Scientist: The target is a GCN5-related N-acetyltransferase from Oleidesulfovibrio alaskensis: MQKTTQTPVVHMMRPHEAGAVCALIAEVFDEFVAPEYCAAGAAHFHTFVQPDVLQGRIADGGMVFVAYMGDELAGIIEMRVCEHVVMLFTAARWQRRGIARRLLDAALEECRALNGTVRRLTVNSSPNAVPVYARLGFIADGPEQERDGIRHTPMTKLCDADAPPAV

The starting design is an 87-residue minibinder: MEEFEELRKLFEEILEKIGERNKSEEVRKAIEKLKEELEAFFKGEIDDYEAFFRIKYRFVKLIRRYGGDELRKLLKKIRFLFVRIVE

Backbone model:
Amino acid sequence: MQKTTQTPVVHMMRPHEAGAVCALIAEVFDEFVAPEYCAAGAAHFHTFVQPDVLQGRIADGGMVFVAYMGDELAGIIEMRVCEHVVMLFTAARWQRRGIARRLLDAALEECRALNGTVRRLTVNSSPNAVPVYARLGFIADGPEQERDGIRHTPMTKLCDADAPPAV
Amino acid sequence: MEEFEELRKLFEEILEKIGERNKSEEVRKAIEKLKEELEAFFKGEIDDYEAFFRIKYRFVKLIRRYGGDELRKLLKKIRFLFVRIVE
Repeated sequence: MQKTTQTPVVHMMRPHEAGAVCALIAEVFDEFVAPEYCAAGAAHFHTFVQPDVLQGRIADGGMVFVAYMGDELAGIIEMRVCEHVVMLFTAARWQRRGIARRLLDAALEECRALNGTVRRLTVNSSPNAVPVYARLGFIADGPEQERDGIRHTPMTKLCDADAPPAV
Repeated sequence: MEEFEELRKLFEEILEKIGERNKSEEVRKAIEKLKEELEAFFKGEIDDYEAFFRIKYRFVKLIRRYGGDELRKLLKKIRFLFVRIVE
């Protein structure tokens, strides 16, 4: 059977895209994540995803990749110093189409270009995203935690690992 | 562009200070590579956003790992100049 579905285009976020990126993050967060947060935690998250605050993290060593389906922004990944996934969001209508994997792969490719290797990535997953990260190869480091009214599960993905040291 | 020249001078100062403070082979190689990439900017050989982002990223990483409190104070200025240049 022939399939003519559009293929996502993934590239590094440009500064002028920050407004649209933050709008997508807020939309997905409000629908799927905010119901499990307290009001203070949700307000803190919204402050965290303001365009100028995001740009500050990028200037401080973060990076953001965006995925488009045609002209529509479909997903984003933010990385901190090629060690930690800060967030990974896919628009509801585009979920389950491999966009999260494409975003992660693009970020890892860039991190390899910058650093040569990427030994591991970490994430503090929201409860609803744990299965998504598990499918991407992340493994929970321990039980779900709660801090400041925000529930999360710390998870680690081994990437270009060298042999681990003894112990 | 005035912001680009200001950032260039700032990056050169950072490389000099870090190289004086840390003589390890790892740091020397990182500084040497960054000098080559920065020189390419002065000649106009690198003019795409992703290349510029990579140079900035490497400087921020170098500062965070080896810059100490003095050079880490420059991260705000680097952020300001970078945003101005890419707009």

How does it sit?

Colleague: Every structure and binding effect here is computed, not measured. The binder lies mainly along its third helix. Its Y49, E50 and F53 gather around target M12, while its R54 forms a salt bridge with target E110 and its Y57 rests against target G61 and L114. Binder K56, R58 and K61 add hydrogen bonds. From the fourth helix, R79 touches target G56 and A59, and V86 meets target P15.

Scientist: Would Y49L+F53Y in the binder help or hurt the interaction?

Colleague: It is predicted to hurt badly. Y49 originally covers target M12, R14 and P15, and F53 sits among target M12, I58 and M63. The variant has no reliable pose to inspect. Leucine may cover too little, or the new hydroxyl may suit that greasy patch poorly. The starting design stays.

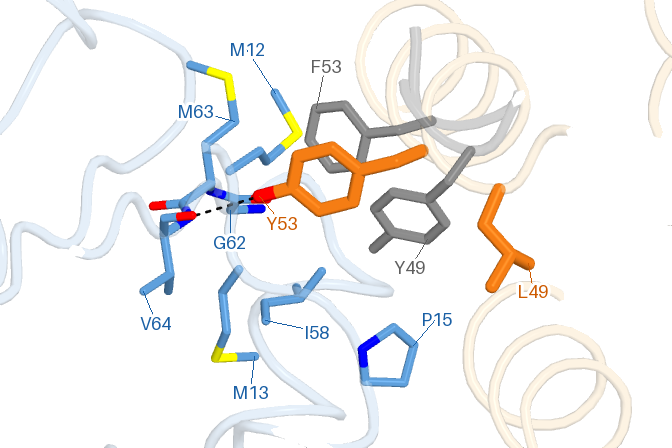
F53Y+Y49L, with old side chains gray and new ones orange, beside target residues in blue, including M12, P15, I58 and M63. In every panel, a dashed line is a polar contact in that particular model; the text follows the consensus of the predictions, so the two can differ.

Scientist: I only have budget for substitutions that improve binding. Does E50I qualify?

Colleague: It qualifies; predicted binding goes up. Glutamate touches only target M12, whereas isoleucine also reaches target R14. A hydrophobic side chain probably fits better against methionine and the carbon stem of arginine. E50I is carried forward.

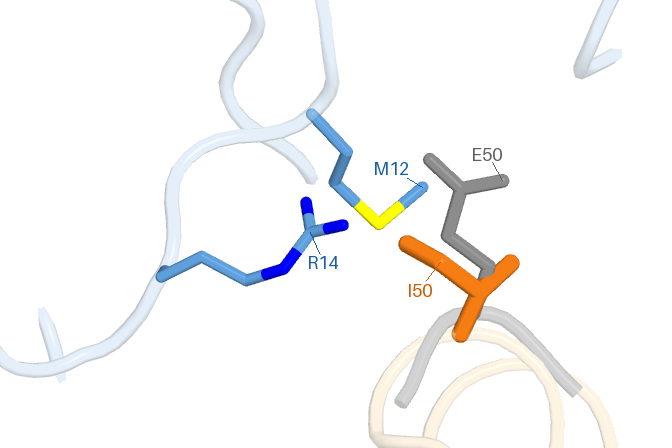
E50I beside target M12 and R14.

Scientist: True or false: with F53V+R58M+K61Q+R64V, the binder no longer binds as well as the best design so far.

Colleague: True, it is expected to bind less well, so these are dropped. V53 keeps target M12 and M63 but loses I58 and G62. Binder M58 settles against target L114, which arginine only grazes. Binder Q61 gives up a hydrogen bond to target N115, and binder V64 loses one to the backbone of target D60. New polar contacts elsewhere apparently don't compensate, but no single substitution can be blamed.

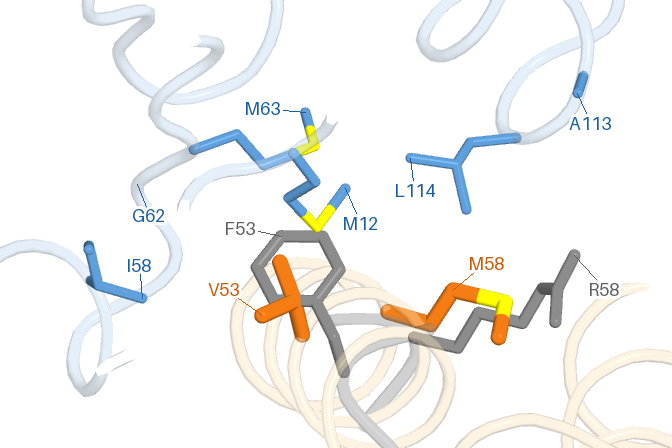
F53V+R58M near target M12, I58, M63 and L114.

Scientist: Is it a worse binder after R54A+R64Q than the best design so far?

Colleague: Yes, far worse in the prediction, with no trustworthy pose. Alanine cannot reproduce R54's salt bridge to target E110 and has little reach toward target L114. Binder R64's hydrogen bond to target D60 may go too. Removing two positive charges near acidic target residues is a plausible cause. Both arginines stay.

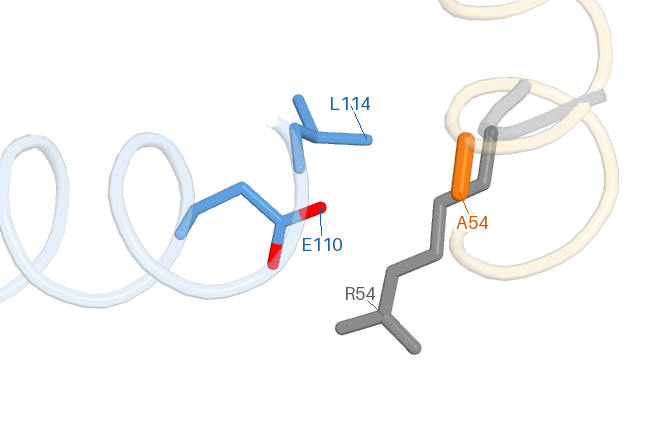
R54A near target E110 and L114, with the variant laid onto the earlier design's pose.

Scientist: Does I50V+Y57F reduce affinity for the target?

Colleague: Yes, it reduces modelled affinity, and the pair is set aside. Binder Y57 hydrogen-bonds to target N115 and the backbone of target V81. Phenylalanine still lies against target V81 and L114 but lacks the hydroxyl for those bonds. Binder V50 also slips away from target M12 and R14, so either loss could matter.

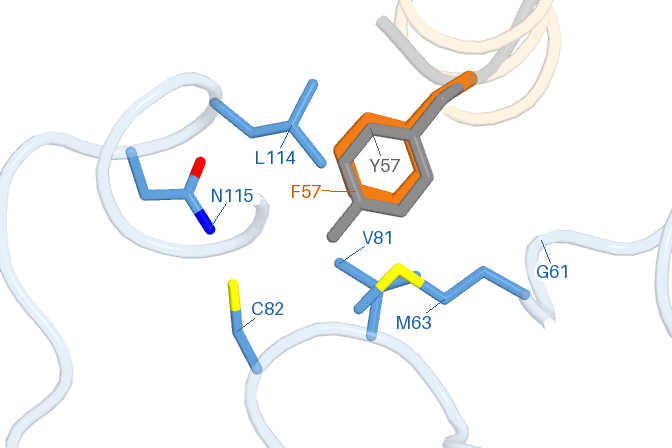
Y57F among target G61, V81, L114 and N115.

Scientist: Would R79K help or hurt?

Colleague: Hurt, according to the prediction, so it isn't kept. On the fourth helix, R79 lies across target G56 and A59 and forms a salt bridge with target D60. Lysine retains only the A59 contact. Positive charge alone seems insufficient to replace arginine's reach and broad end group.

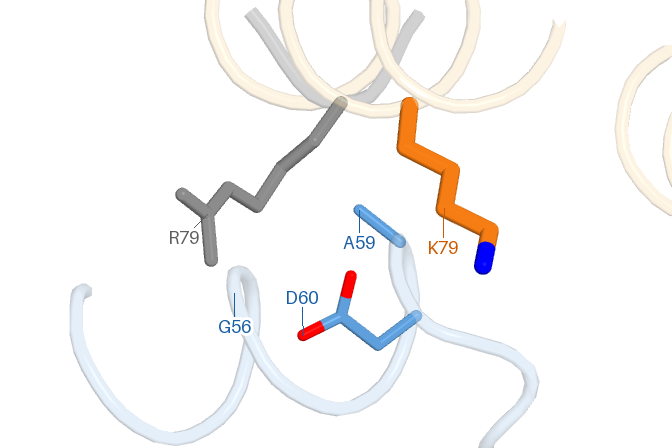
R79K beside target G56, A59 and D60.

Scientist: Does K56N earn a place in my budget for improvements?

Colleague: It doesn't; computed binding is about flat. Lysine's hydrogen bond to the backbone of target I58 gives way to one from asparagine to the backbone of target A59. That looks like an even trade, despite some added packing elsewhere. K56 stays.

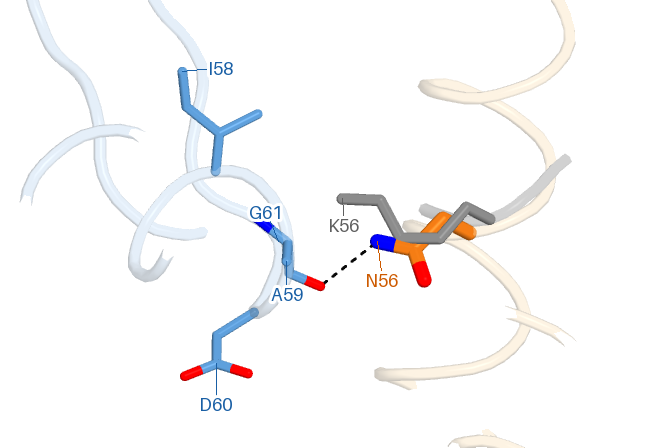
K56N beside target I58, A59, D60 and G61.

Scientist: True or false: F53I+L75N binds less well than the best design so far.

Colleague: False; it is predicted to bind better, and both are carried forward. I53 keeps only target M12 from phenylalanine's contacts. On the fourth helix, N75 hydrogen-bonds to target D60, which leucine hardly reaches, and binder Y57 and V60 gain packing. A polar partner for aspartate may outweigh the smaller hydrophobic contact, though the two effects aren't separated.

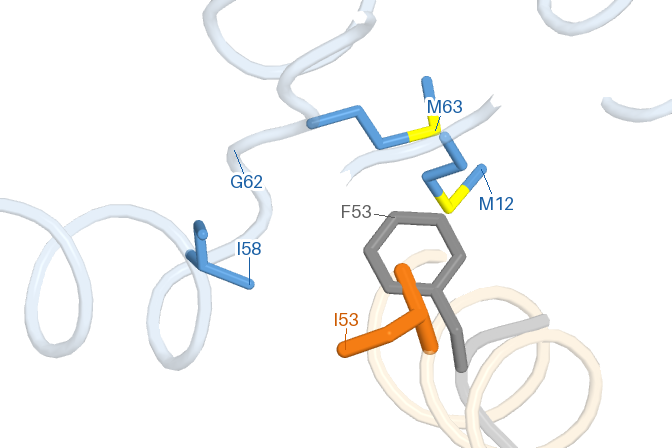
F53I near target M12, I58, G62 and M63.

Scientist: Does Y57S+F82T make a worse binder than that new best design?

Colleague: Yes, modelled binding is worse, so neither is adopted. Y57 spans target V81, C82, L114 and N115, supplying both packing and hydrogen bonds; serine only skims that area. Binder T82 loses phenylalanine's contact with target A59, and binder V83 and V86 lose contacts too. Shrinking both aromatics probably loosens both helices' hold.

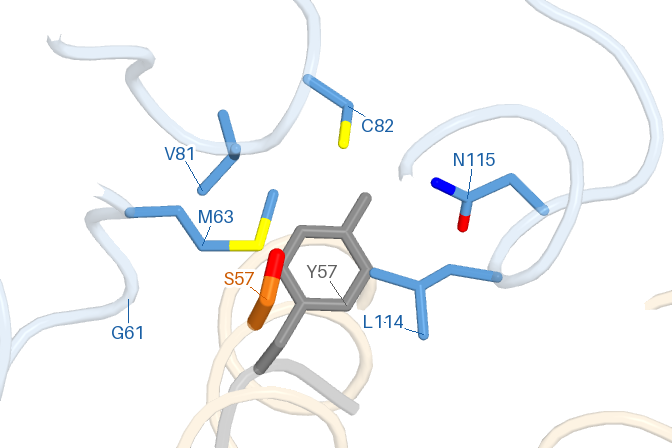
Y57S among target V81, C82, L114 and N115.

Scientist: Does R79F reduce the binder's affinity?

Colleague: No, it raises predicted affinity greatly, and it is kept. Arginine's salt bridge with target D60 disappears, while phenylalanine lies against target I58 and A59. The pose shifts: binder R72 now pairs with target D60, binder I53 reaches target M63, and binder N75 loses its hydrogen bond. The ring plausibly suits this nonpolar spot while another arginine satisfies the charge.

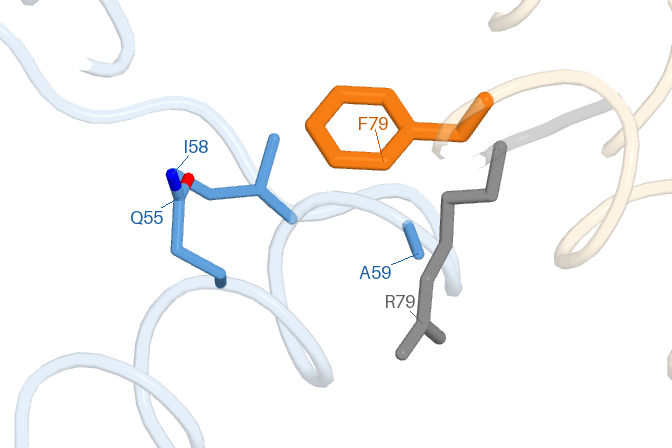
R79F near target Q55, I58 and A59, with the old binder laid onto the new pose.

Scientist: Would D48A help or hurt the interaction?

Colleague: Hurt, by a large predicted margin, so D48 stays. Neither side chain at this binder loop position makes lasting contact with the target, so direct contacts don't explain it. Elsewhere, binder Y57 loses its hydrogen bond to target V81, and binder R72 its salt bridge to target D60. Aspartate may stabilize the start of the third helix, but that is conjecture.

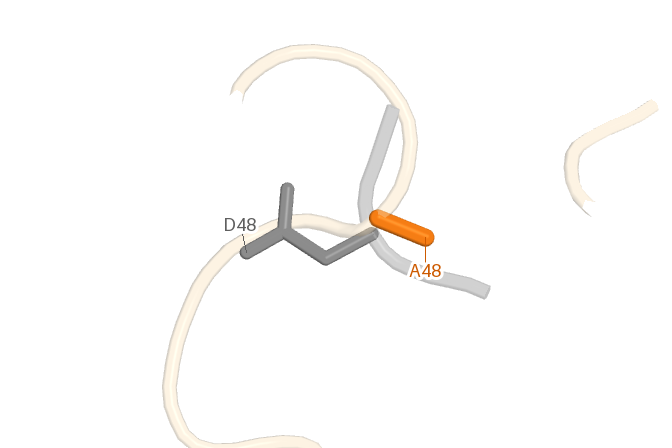
D48A, with no target residue close enough to be drawn.

Scientist: If I pay only for better binding, does A40E+I50V qualify?

Colleague: It doesn't; expected binding is about the same, and the pair is left out. Position 40, on the binder's second helix, has no stable target contact either way. Valine touches target M12 just as isoleucine does. That tolerance hints that Y57F drives the earlier I50V+Y57F loss, although the pose has since changed.

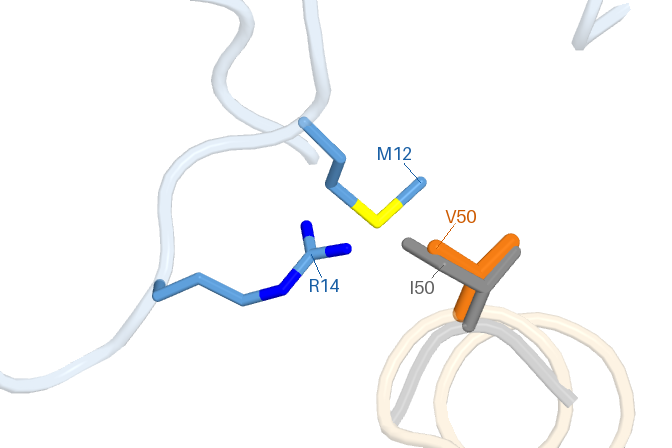
I50V beside target M12 and R14.

Scientist: True or false: with K61L, it no longer binds as well as the best design so far.

Colleague: False; it is computed to bind about as well. Lysine hydrogen-bonds to target N115, whereas leucine just brushes it, suggesting that this bond is dispensable. With nothing gained, K61 stays.

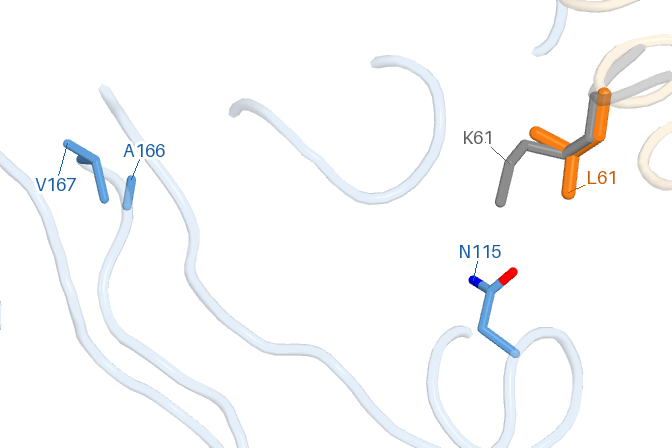
K61L near target N115, A166 and V167.

Scientist: Is it a worse binder after R54Q+Y57F+R58Q+F79I?

Colleague: Yes, it is predicted to bind far worse, and all four are discarded. Q54 replaces the salt bridge to target E110 with a hydrogen bond. F57 keeps its packing but loses the hydrogen bonds to target V81 and N115. Binder Q58 still bonds to the backbone of target L114. I79 leaves target I58 and lies over G56, A59 and D60 in a shifted pose. Several modest chemical losses may add up here.

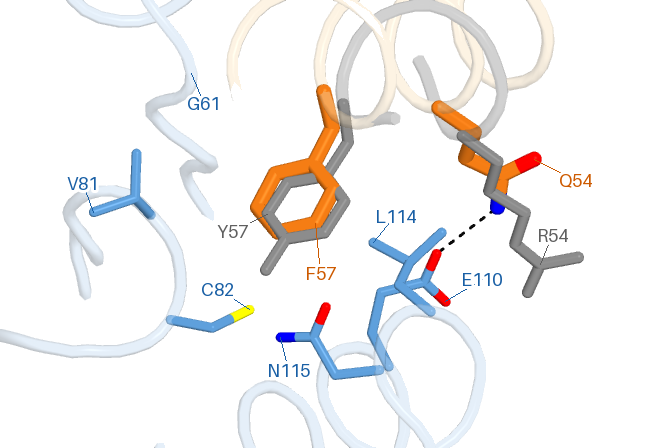
Y57F+R54Q near target V81, E110, L114 and N115.

Scientist: Does K56N+R58H+K76R+V86I reduce affinity?

Colleague: No, it raises modelled affinity, and all four are kept. R76 preserves lysine's salt bridge with target D60 and adds a hydrogen bond to the backbone of target G56. Binder N56 bonds to the backbones of target I58 and A59, where lysine now bonds only to A59. Binder H58 still touches target L114 without arginine's hydrogen bond, and I86, like valine here, has no lasting contact. The added backbone bonds may explain the gain, even as binder Y57 loses its bond to target V81. Still, K56N alone is neutral in the earlier design, and none can take sole credit.

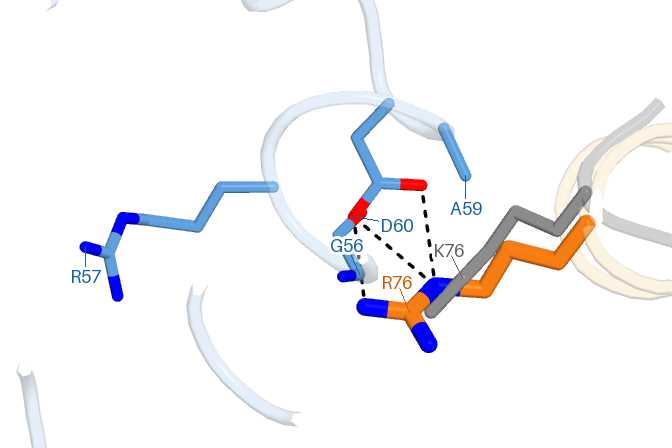
K76R beside target G56, R57, A59 and D60.

Scientist: Which design comes out best overall?

Colleague: The one carrying E50I+F53I+K56N+R58H+L75N+K76R+R79F+V86I: MEEFEELRKLFEEILEKIGERNKSEEVRKAIEKLKEELEAFFKGEIDDYIAFIRINYHFVKLIRRYGGDELRKLNRKIFFLFVRIIE

It is predicted to bind far better than the start, with a confidently modelled interface.

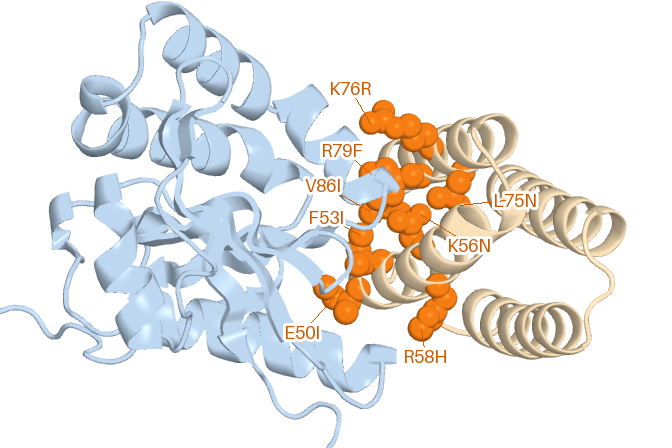
The whole final complex, with the target pale blue, the binder pale orange and side chains that differ from the start as orange spheres.

Scientist: So what does this target want from a binder?

Colleague: The predictions favor hydrophobic packing bordered by polar contacts. On the binder's third helix, that means Y49 against target R14 and P15, and nonpolar residues at 50 and 53 over target M12. It also means R54 paired with target E110, and tyrosine at 57, offering a ring to target V81 and L114 and a hydroxyl to N115. On the fourth helix, phenylalanine at 79 against target I58 and A59 gives the clearest single gain. Arginines at 72 and 76 complement target D60, while binder N56 and R76 donate hydrogen bonds to the target backbone.

The predictions disfavor lysine at binder position 79 and alanine in place of D48, even though that loop residue makes no direct contact. Designs that remove R54 or Y57 also consistently fare worse, although always alongside other substitutions, so both are best left in place.